The target is the damage-inducible protein DinB from *Heyndrickxia ginsengihumi*, and the sequence used here may be only one domain of it. The DinB family takes its name from a bacterial gene switched on by DNA damage. The binder is a minibinder of 88 residues.

The binding site combines a helix with a neighboring loop. Both are rich in lysine, with a few acidic residues and a small greasy patch among them. Every structure and binding effect described here was computed, not measured, and would need testing at the bench.

Target sequence: MNELAKQLVRYHIWANQQLISHLKTLPSELFHTKVESVFPTLAETFGHIISVDYVWLSRINKEKPSKIQKWTFQTVAEVEKALSELKMKYKLMFQKEDDITRMVSYKNTKGELFTQTLFELIQHIVNHGTYHRGNLAAMIRQLGYQGTSTDYITFLRIQNS

Starting binder sequence: QETLVDLFSSGSSSRVLIRQAVNFLESVERSLRAGSPPDPRAFAREVAREALAEAEDEEERERVRRLQRFLESLTADEAKRLYREFTQ

A model of the two together, with the target as the first chain:
């Protein structure tokens, strides 16, 4: 069970890094070029993925909610640094966790209490990231550039080779 | 003996603290690519000063000082092991 959860998180990290590596090959001005989508730019879309990861990690780790805010990125390099910080937080979490079925309680913005297993929250984090990586892929295509694969099966094939 | 995990165990997560841990691993990586042994004591002195300036309250400053002391206690081999543990 813990190994499946670690695999999902490794996929999430890998998929974000695939897109960052790809964005580094594109003209830097595209990062802030407006596209008609859920968020108006690649920077804001990635910022949303990053901020949601931080929010869930703070809930999982019972951290104080201070300093958690909407992320605004000027450069792809800033996103890459934030991804390195998130990777560290995921590694620390798994070194402390021996039971991914433990219950995690949190309150939404309305103060309503919810309870989920740690594994369900990990599944949500990865699914949420996949959803918005799909938005990023569509936005890159609308800007006139080819995308890069972030398919889960592509990740699995690389690990097995 | 205090570990990197212990430094993060009982308080709120600090973005300043996490950033410094990431910066440390990056410094180890640069040393390894250059064919040089890591120098965690030199890193602790230089970057911890910057992190203390960024800390917003005394609780966060004390946690940065604990990180600094932890890094000062590391050998080059221990720094390499931490790097592998957190990047593999």
């Amino acid at each position: 069970m813990n190994e499946l959860a670690k695999q999902l998180v490794r996929y999430h990290i890998w998929a974000n890094q695939q897109l960052i590596s790809h964005l580094k090959t594109l003209p830097s001005e595209l990062f802030h070029t407006k596209v008609e989508s859920v968020f108006p730019t690649l920077a804001e879309t990635f910022g949303h993925i990053i901020s949601v990861d931080y929010v869930w990690l703070s809930r999982i780790n019972k951290e104080k909610p201070s300093k958690i805010q909407k992320w605004t990125f000027q450069t792809v390099a800033e996103v890459e640094k934030a991804l390195s910080e998130l990777k560290m937080k995921y590694k620390l979490m798994f070194q402390k966790e021996d039971d991914i079925t433990r219950m995690v309680s949190y309150k939404n913005t309305k103060g309503e209490l919810f309870t989920q297993t740690l594994f369900e929250l990990i599944q949500h984090i990865v699914n949420h990231g996949t959803y918005h990586r799909g938005n990023l892929a569509a936005m890159i295509r609308q800007l006139g550039y080819q995308g890069t694969s972030t398919d889960y099966i592509t990740f699995l094939r690389i690990q097995n080779s | 003996q205090e570990t990197l995990v212990d430094l993060f165990s009982s308080g709120s997560s600090s973005r300043v603290l996490i950033r410094q841990a990431v910066n440390f691993l990056e410094s180890v990586e640069r040393s390894l690519r250059a064919g040089s042994p890591p120098d965690p004591r030199a890193f602790a002195r230089e970057v911890a000063r910057e992190a203390l300036a960024e800390a917003e309250d005394e609780e966060e400053r004390e946690r940065v000082r604990r990180l600094q002391r932890f890094l000062e206690s590391l050998t080059a081999d221990e720094a390499k092991r931490l790097y592998r543990e957190f990047t593999q």

On the target, the site centers on the helix from Lys81 to Lys96, where Met88 and Leu92 supply the greasy patch, and on the loop from Lys62 to Lys70. In the starting design, the binder's Phe8 and Phe86 covered that patch. Its Glu26 paired with the target's Lys81, and its Arg15 and Arg19 paired with the target's Glu85. Binder loop residues, including Ser13, met the target's loop. Each design below was compared with the parent sequence, meaning the best design up to that point.

## N23D, Q68E, F86Y and T87L

This design changed Asn23 in helix 1, Gln68 in helix 3, and Phe86 and Thr87 in helix 4. Together the swaps were predicted to be strongly advantageous, and all four were carried forward. Asn23 had hydrogen-bonded to the target's Lys81; Asp23 formed a salt bridge with it. Tyr86 kept Phe86's contacts with the target's Met88, Lys91, Leu92 and Gln95 and added a hydrogen bond to Gln95. Leu87 rested against the target's Ser84, and its backbone hydrogen-bonded to the target's Lys87. Residue 68 touched nothing before or after. A negative charge facing a lysine probably helped, but the four swaps were not separated.

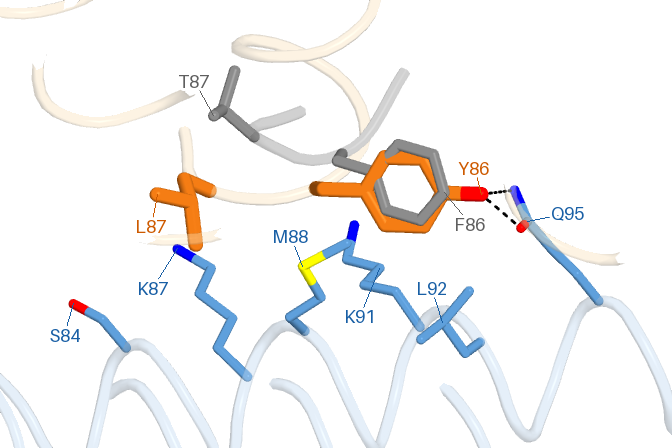
F86Y and T87L beside the target's Ser84, Lys87, Met88, Lys91, Leu92 and Gln95, with the old side chains in gray, the new ones in orange and the target in blue. The close-ups each come from a single predicted structure, whose polar contacts are dashed; a bond that most other predictions lack is treated as absent in the text.

## S9L and S13L

Here two loop serines became leucines. The pair was predicted to be severely damaging, so the parent sequence stayed as it was. Ser9 had made only slight contact with the target's Lys96, while Ser13 had hydrogen-bonded to the target's Glu63 and rested against it. With both leucines in place, the prediction no longer settled on a reliable binding arrangement. One likely factor is that leucine cannot replace serine's hydrogen bond to a charged glutamate.

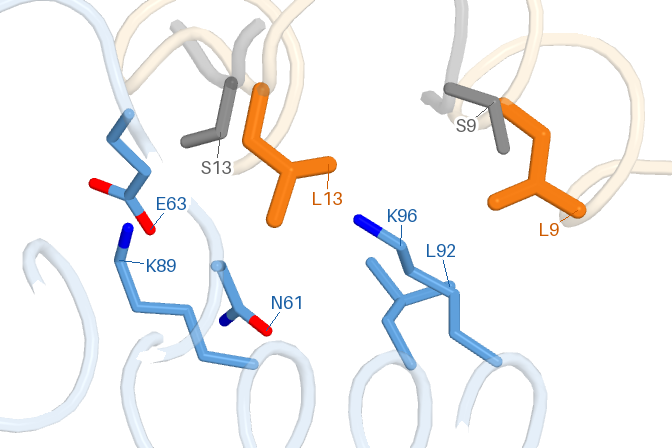
S9L and S13L, shown with the target's Asn61, Glu63, Lys89, Leu92 and Lys96.

## S9L and S31A

S9L was tried again, now with S31A in helix 1. This design too was predicted to be severely damaging, and the parent sequence was kept. Ser31 had no steady contact with the target, and Ser9 had only its light touch on Lys96. Again no dependable complex was predicted. The few contacts lost do not explain so large a drop. S9L was common to both failed pairs, which casts suspicion on it without proving its part.

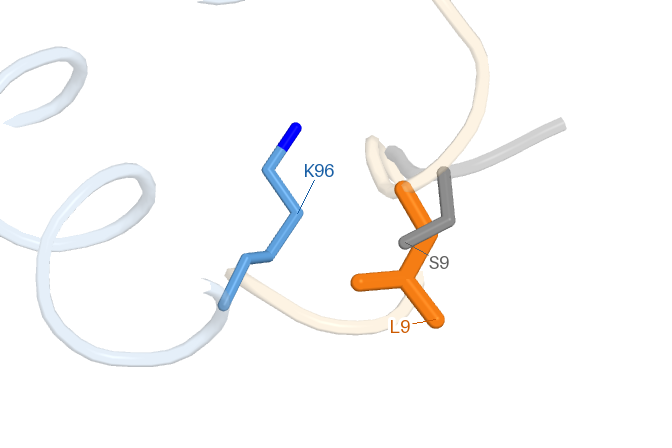
S9L near the target's Lys96, with the variant laid onto the earlier design's pose.

## E46A and L71F

These swaps fell in helices 2 and 3, at positions with no steady target contact. The design was predicted to be advantageous, and Ala46 and Phe71 joined the parent sequence. Neither new residue reached the target. The one recorded gain was elsewhere, where the binder's Ile18 now also rested against the target's Met88. The contacts do not explain the improvement any further.

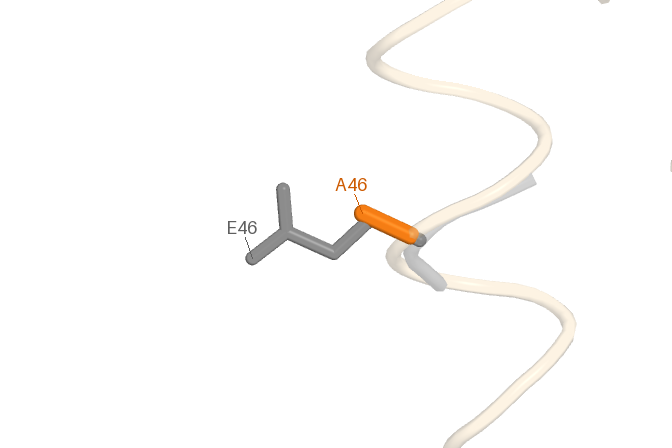
E46A, at a position with no target residue close enough to be drawn.

## R15S and E26K

Both swaps were in helix 1, and together they were predicted to be damaging; neither was kept. Arg15 had lain against the target's Trp71 and formed a salt bridge with its Glu85, whereas Ser15 made no steady contact. Glu26 had paired with the target's Lys81. Lys26 instead hydrogen-bonded to the target's Ser84, and the binder's Val22 lost its contact with Lys81. The design gave up two salt bridges at these positions, a plausible reason for the decline, though the share of each swap is unknown.

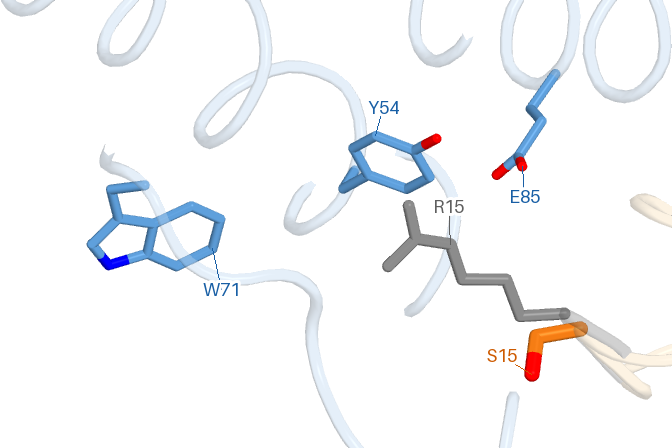
R15S beside the target's Tyr54, Trp71 and Glu85.

## V5W, R15Y, Y86H and L87N

This design altered the loop at Val5, helix 1 at Arg15, and helix 4 at Tyr86 and Leu87. It was predicted to be damaging, and the parent sequence stood. Trp5 rested against the target's Lys91 and Gln95, where Val5 had touched Gln95 and Lys96. Tyr15 found several neighbors, among them the target's Ile68 and Glu85, to which it hydrogen-bonded. His86 lost Tyr86's contacts with the target's Leu92 and Gln95, and Asn87 only grazed the target's Lys87. The binder also shifted in place. Weaker cover of the greasy patch may have contributed, but four swaps and a shift cannot be untangled.

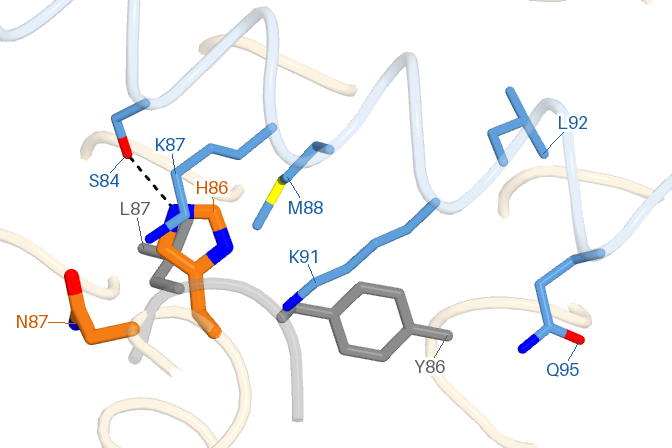
Y86H and L87N among the target's Ser84, Lys87, Met88, Lys91, Leu92 and Gln95.

## D23M and E26D

Two acidic positions in helix 1 were changed, one to a greasy residue and one to a shorter acid. The result was predicted to be severely damaging, and both swaps were dropped. Asp23 and Glu26 had each formed a salt bridge with the target's Lys81. Neither Met23 nor Asp26 kept a steady contact, and the binder's Val22 also lost its hold on Lys81. The likely reason is that this lysine was left without a partner of opposite charge.

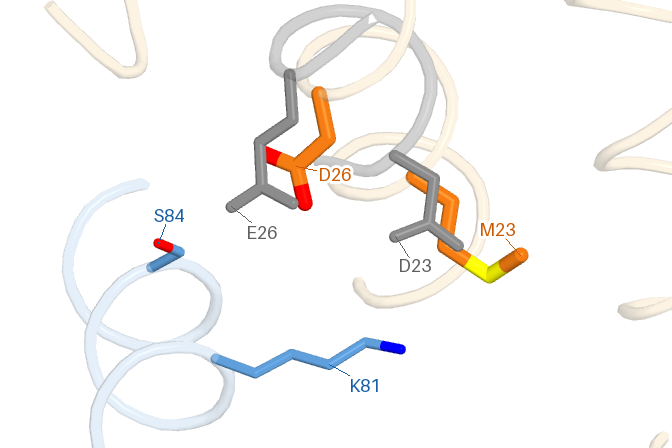
D23M and E26D near the target's Lys81 and Ser84.

## L4M and D23K

This design paired a loop swap with another change at position 23. It was predicted to be damaging, so the parent sequence was retained. Met4 still lay against the target's Met88, as Leu4 had. Lys23 lost the salt bridge to the target's Lys81, and the binder's nearby Glu26 lost its own. Two positive charges in the same neighborhood would be expected to repel, which makes D23K the likelier culprit, although L4M was never tested alone.

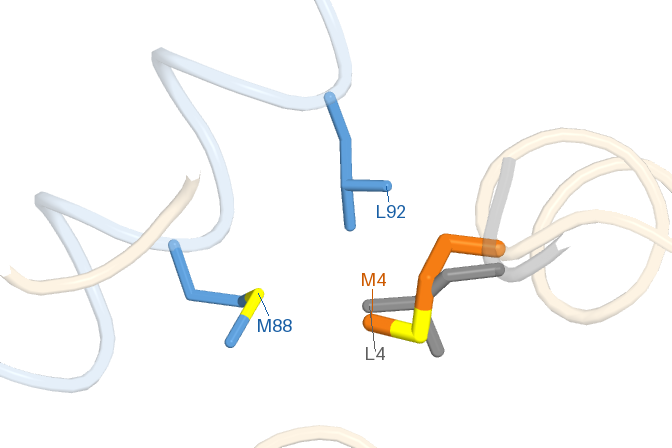
L4M beside the target's Met88 and Leu92.

## R15D and E85S

Here Arg15 in helix 1 became acidic, and the binder's own Glu85 in helix 4 became serine. The pair was predicted to be advantageous, and both swaps entered the parent sequence. Arg15 had paired with the target's Glu85. Asp15 instead formed a salt bridge with the target's Lys89 and hydrogen-bonded to its Ser66, despite sitting near the like charge of Glu63. Ser85 kept the backbone hydrogen bond to the target's Lys91 but lost the bond to Gln95. The new pairing with Lys89 may account for the gain, though the swaps came together.

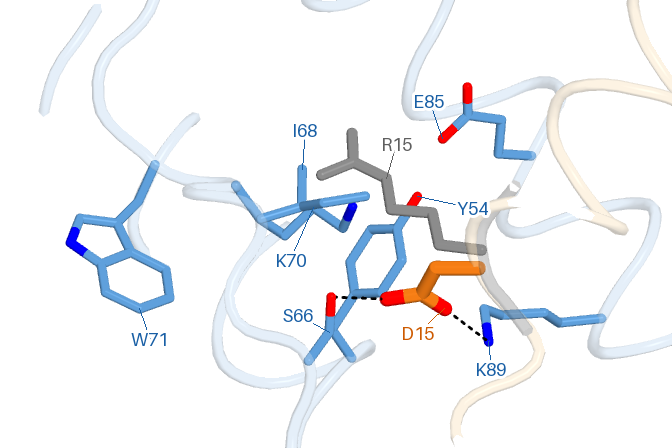
R15D with the target's Tyr54, Ser66, Ile68, Lys70, Trp71, Glu85 and Lys89.

## L4A and I18E

Two greasy residues were replaced, one in the loop and one in helix 1. The design was predicted to be severely damaging, and the parent sequence was unchanged. Leu4 had rested against the target's Met88, and Ile18 against its Glu85 and Lys89. With the swaps, no trustworthy binding arrangement emerged. Alanine offers less greasy surface than leucine, which may have mattered, but the effect of I18E cannot be separated from it.

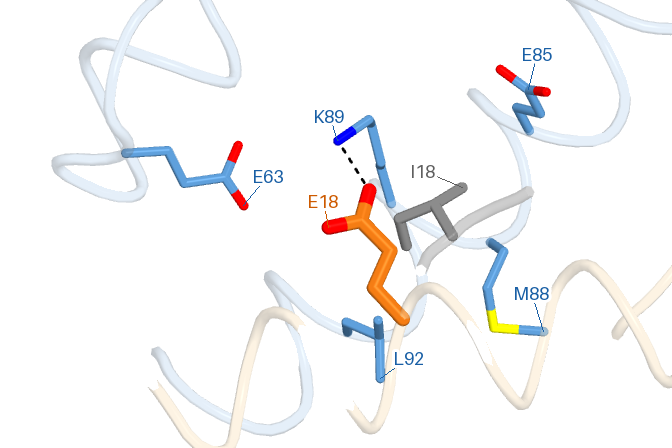
I18E near the target's Glu63, Glu85, Met88, Lys89 and Leu92.

## S13G and V22F

Ser13 in the loop lost its side chain, while Val22 in helix 1 gained a much larger one. Together these swaps were predicted to be severely damaging, and neither was adopted. By this stage Ser13 made only light contact with the target's loop. Val22 was more engaged, lying against the target's Lys81, Ser84, Glu85 and Met88. The variant's placement could not be predicted with confidence. Phenylalanine may simply be too large for that crowded spot.

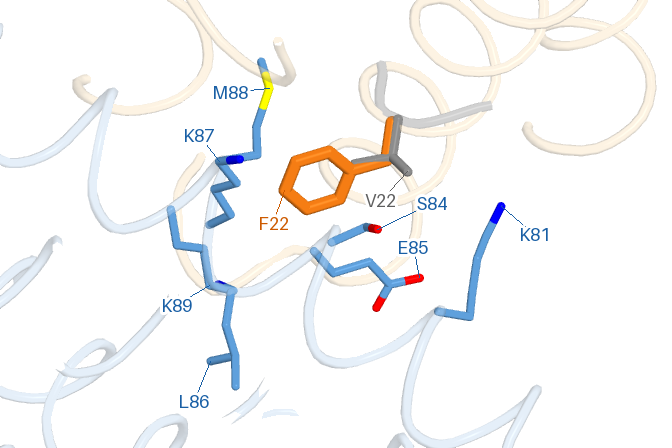
V22F, laid onto the earlier design's pose, with the target's Lys81, Ser84, Glu85, Leu86, Lys87, Met88 and Lys89.

## S13L and D15R

This design put leucine at 13 again and returned position 15 to arginine. It was predicted to be severely damaging, and the parent sequence held. Leu13 lay against the target's Glu63. Arg15 recovered a salt bridge with the target's Glu85 and hydrogen-bonded to its Gln69, but Asp15's links to Lys89 and Ser66 were gone. So were two loop hydrogen bonds, from the binder's Gly11 to the target's Lys62 and from its Ser14 to Glu63. Losing those polar links is a plausible cause, with the blame unassigned between the swaps.

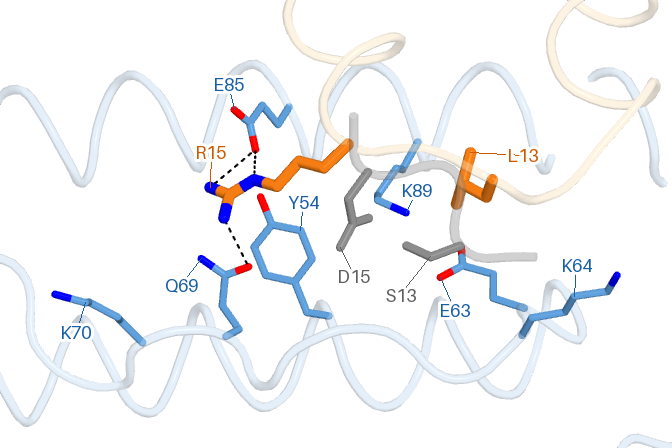
S13L and D15R with the target's Tyr54, Glu63, Lys64, Gln69, Lys70, Glu85 and Lys89.

## A21L and Y86F

The swaps enlarged Ala21 in helix 1 and removed the hydroxyl of Tyr86 in helix 4. The pair was predicted to be severely damaging and was not carried forward. Leu21 still rested against the target's Met88. Phe86 kept Met88 and Lys91 but lost Leu92 and Gln95, including the hydrogen bond to Gln95, which phenylalanine's side chain cannot make. The binder's Leu4 also lost its contact with Met88. The missing hydroxyl may be part of the reason.

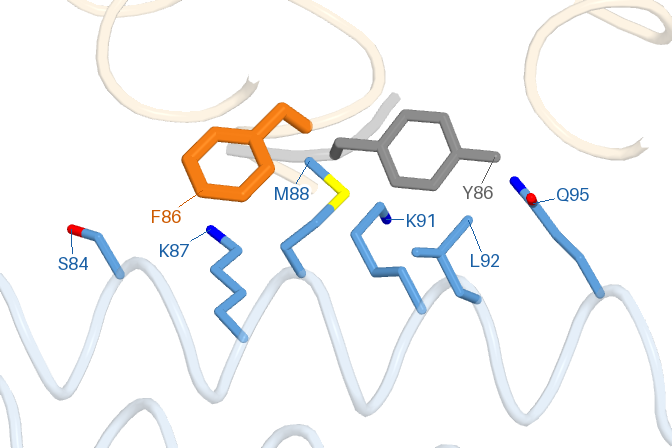
Y86F beside the target's Ser84, Lys87, Met88, Lys91, Leu92 and Gln95.

## E56R and Y86F

Y86F returned, this time with a charge reversal in the loop at Glu56. This combination was also predicted to be severely damaging, leaving the parent sequence in place. Phe86 again lost the target's Leu92 and Gln95, though its backbone hydrogen-bonded to Lys87. Arg56 lay against the target's Lys67, where Glu56 had made only slight contact. Two positive charges side by side should be unfavorable. Y86F featured in both poor pairs, which points toward it without isolating it.

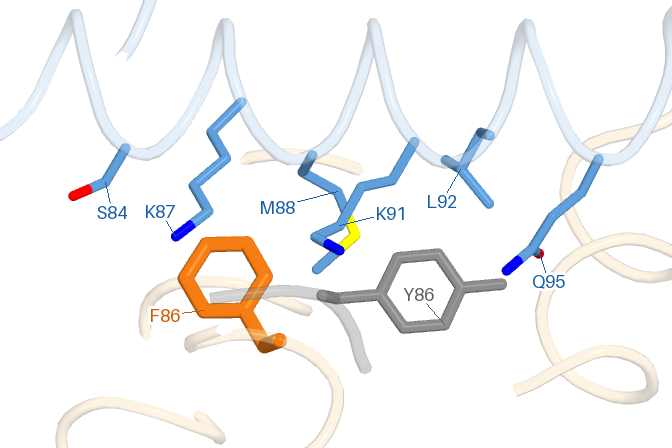
Y86F in its second pairing, with the target's Ser84, Lys87, Met88, Lys91, Leu92 and Gln95.

## V5T, F8Y, V22K and D23Y

Four interface positions changed at once, two in the loop and two in helix 1. The design was predicted to be severely damaging, and the parent sequence was kept. Val5 had touched the target's Gln95 and Lys96, Phe8 its Leu92, and Val22 a cluster including Met88, while Asp23 had paired with Lys81. No credible complex was predicted for the variant. Replacing Asp23 removed a charge that suited Lys81, a likely contributor among several.

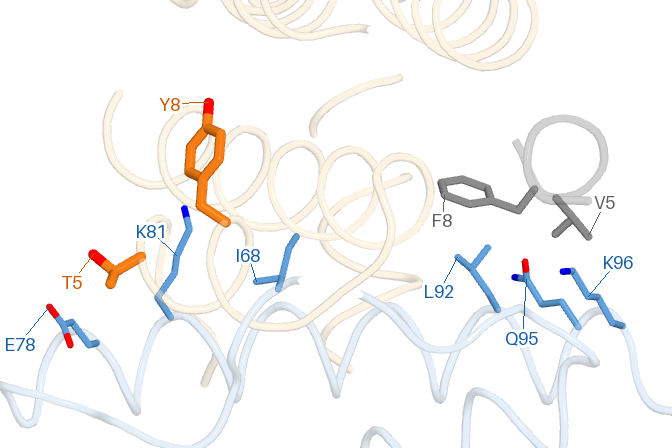
V5T and F8Y, laid onto the earlier design's pose, with the target's Ile68, Glu78, Lys81, Leu92, Gln95 and Lys96.

## L4D and S12N

Both swaps were in the binder's first loop. They were predicted to be severely damaging, and the parent sequence again stayed put. Leu4 had rested against the target's Met88, while Ser12 had only brushed its Glu63 and Lys64. The variant had no reliable predicted position on the target. A charged aspartate is a poor substitute for leucine against a greasy methionine, which may explain part of the loss; the role of S12N is unclear.

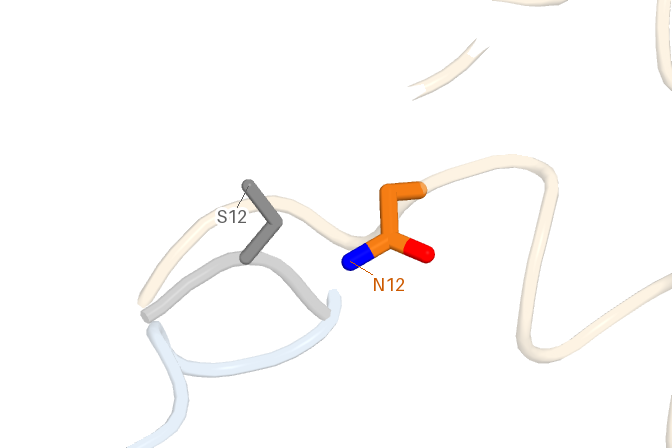
S12N, laid onto the earlier design's pose, with no target residue close enough to be drawn.

## The best design

The best design overall was the one that introduced R15D and E85S. It also carried N23D, E46A, Q68E, L71F, F86Y and T87L, and was predicted to be far better than the starting design.

Final binder sequence: QETLVDLFSSGSSSDVLIRQAVDFLESVERSLRAGSPPDPRAFARAVAREALAEAEDEEERERVRRLERFFESLTADEAKRLYRSYLQ

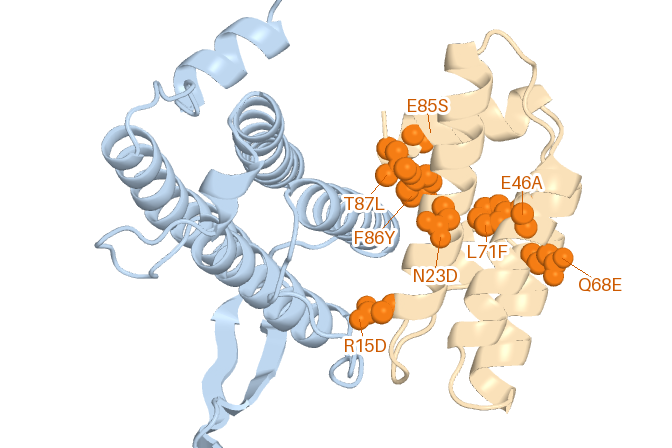
The whole final complex, with the target in pale blue, the binder in pale orange, and the side chains that differ from the start as orange spheres.

## What this target wants from a binder

The predictions favor a greasy center ringed by well-placed charges. Binder positions 4, 8, 21, 22 and 86 cover the target's Met88 and Leu92. Leucine at 4, phenylalanine at 8 and valine at 22 belonged to the best design, and every design that replaced them fared worse, always alongside other swaps. Position 86 favors tyrosine, which is greasy enough for the patch and polar enough to reach Gln95; histidine and phenylalanine both appeared in poorer designs.

Around the target's Lys81, the predictions favor acids: aspartate at 23 and glutamate at 26. Methionine, lysine and tyrosine at 23, and lysine and aspartate at 26, all came in designs that lost ground. At 15, aspartate facing Lys89 and Ser66 was part of the best design, while serine, tyrosine and a return to arginine were not improvements in their combinations.

The binder's first loop seems to favor staying small and polar at 9 and 13, where leucine twice accompanied a severe loss at each position. Gly11 and Ser14 hydrogen-bond to the target's loop, and the backbone near the end of helix 4 bonds to Lys87 and Lys91.

What to avoid, then, is positive charge near the target's lysines, charge in place of the greasy contacts, and extra bulk at 22. Since no swap was tested alone, these remain leanings, not rules.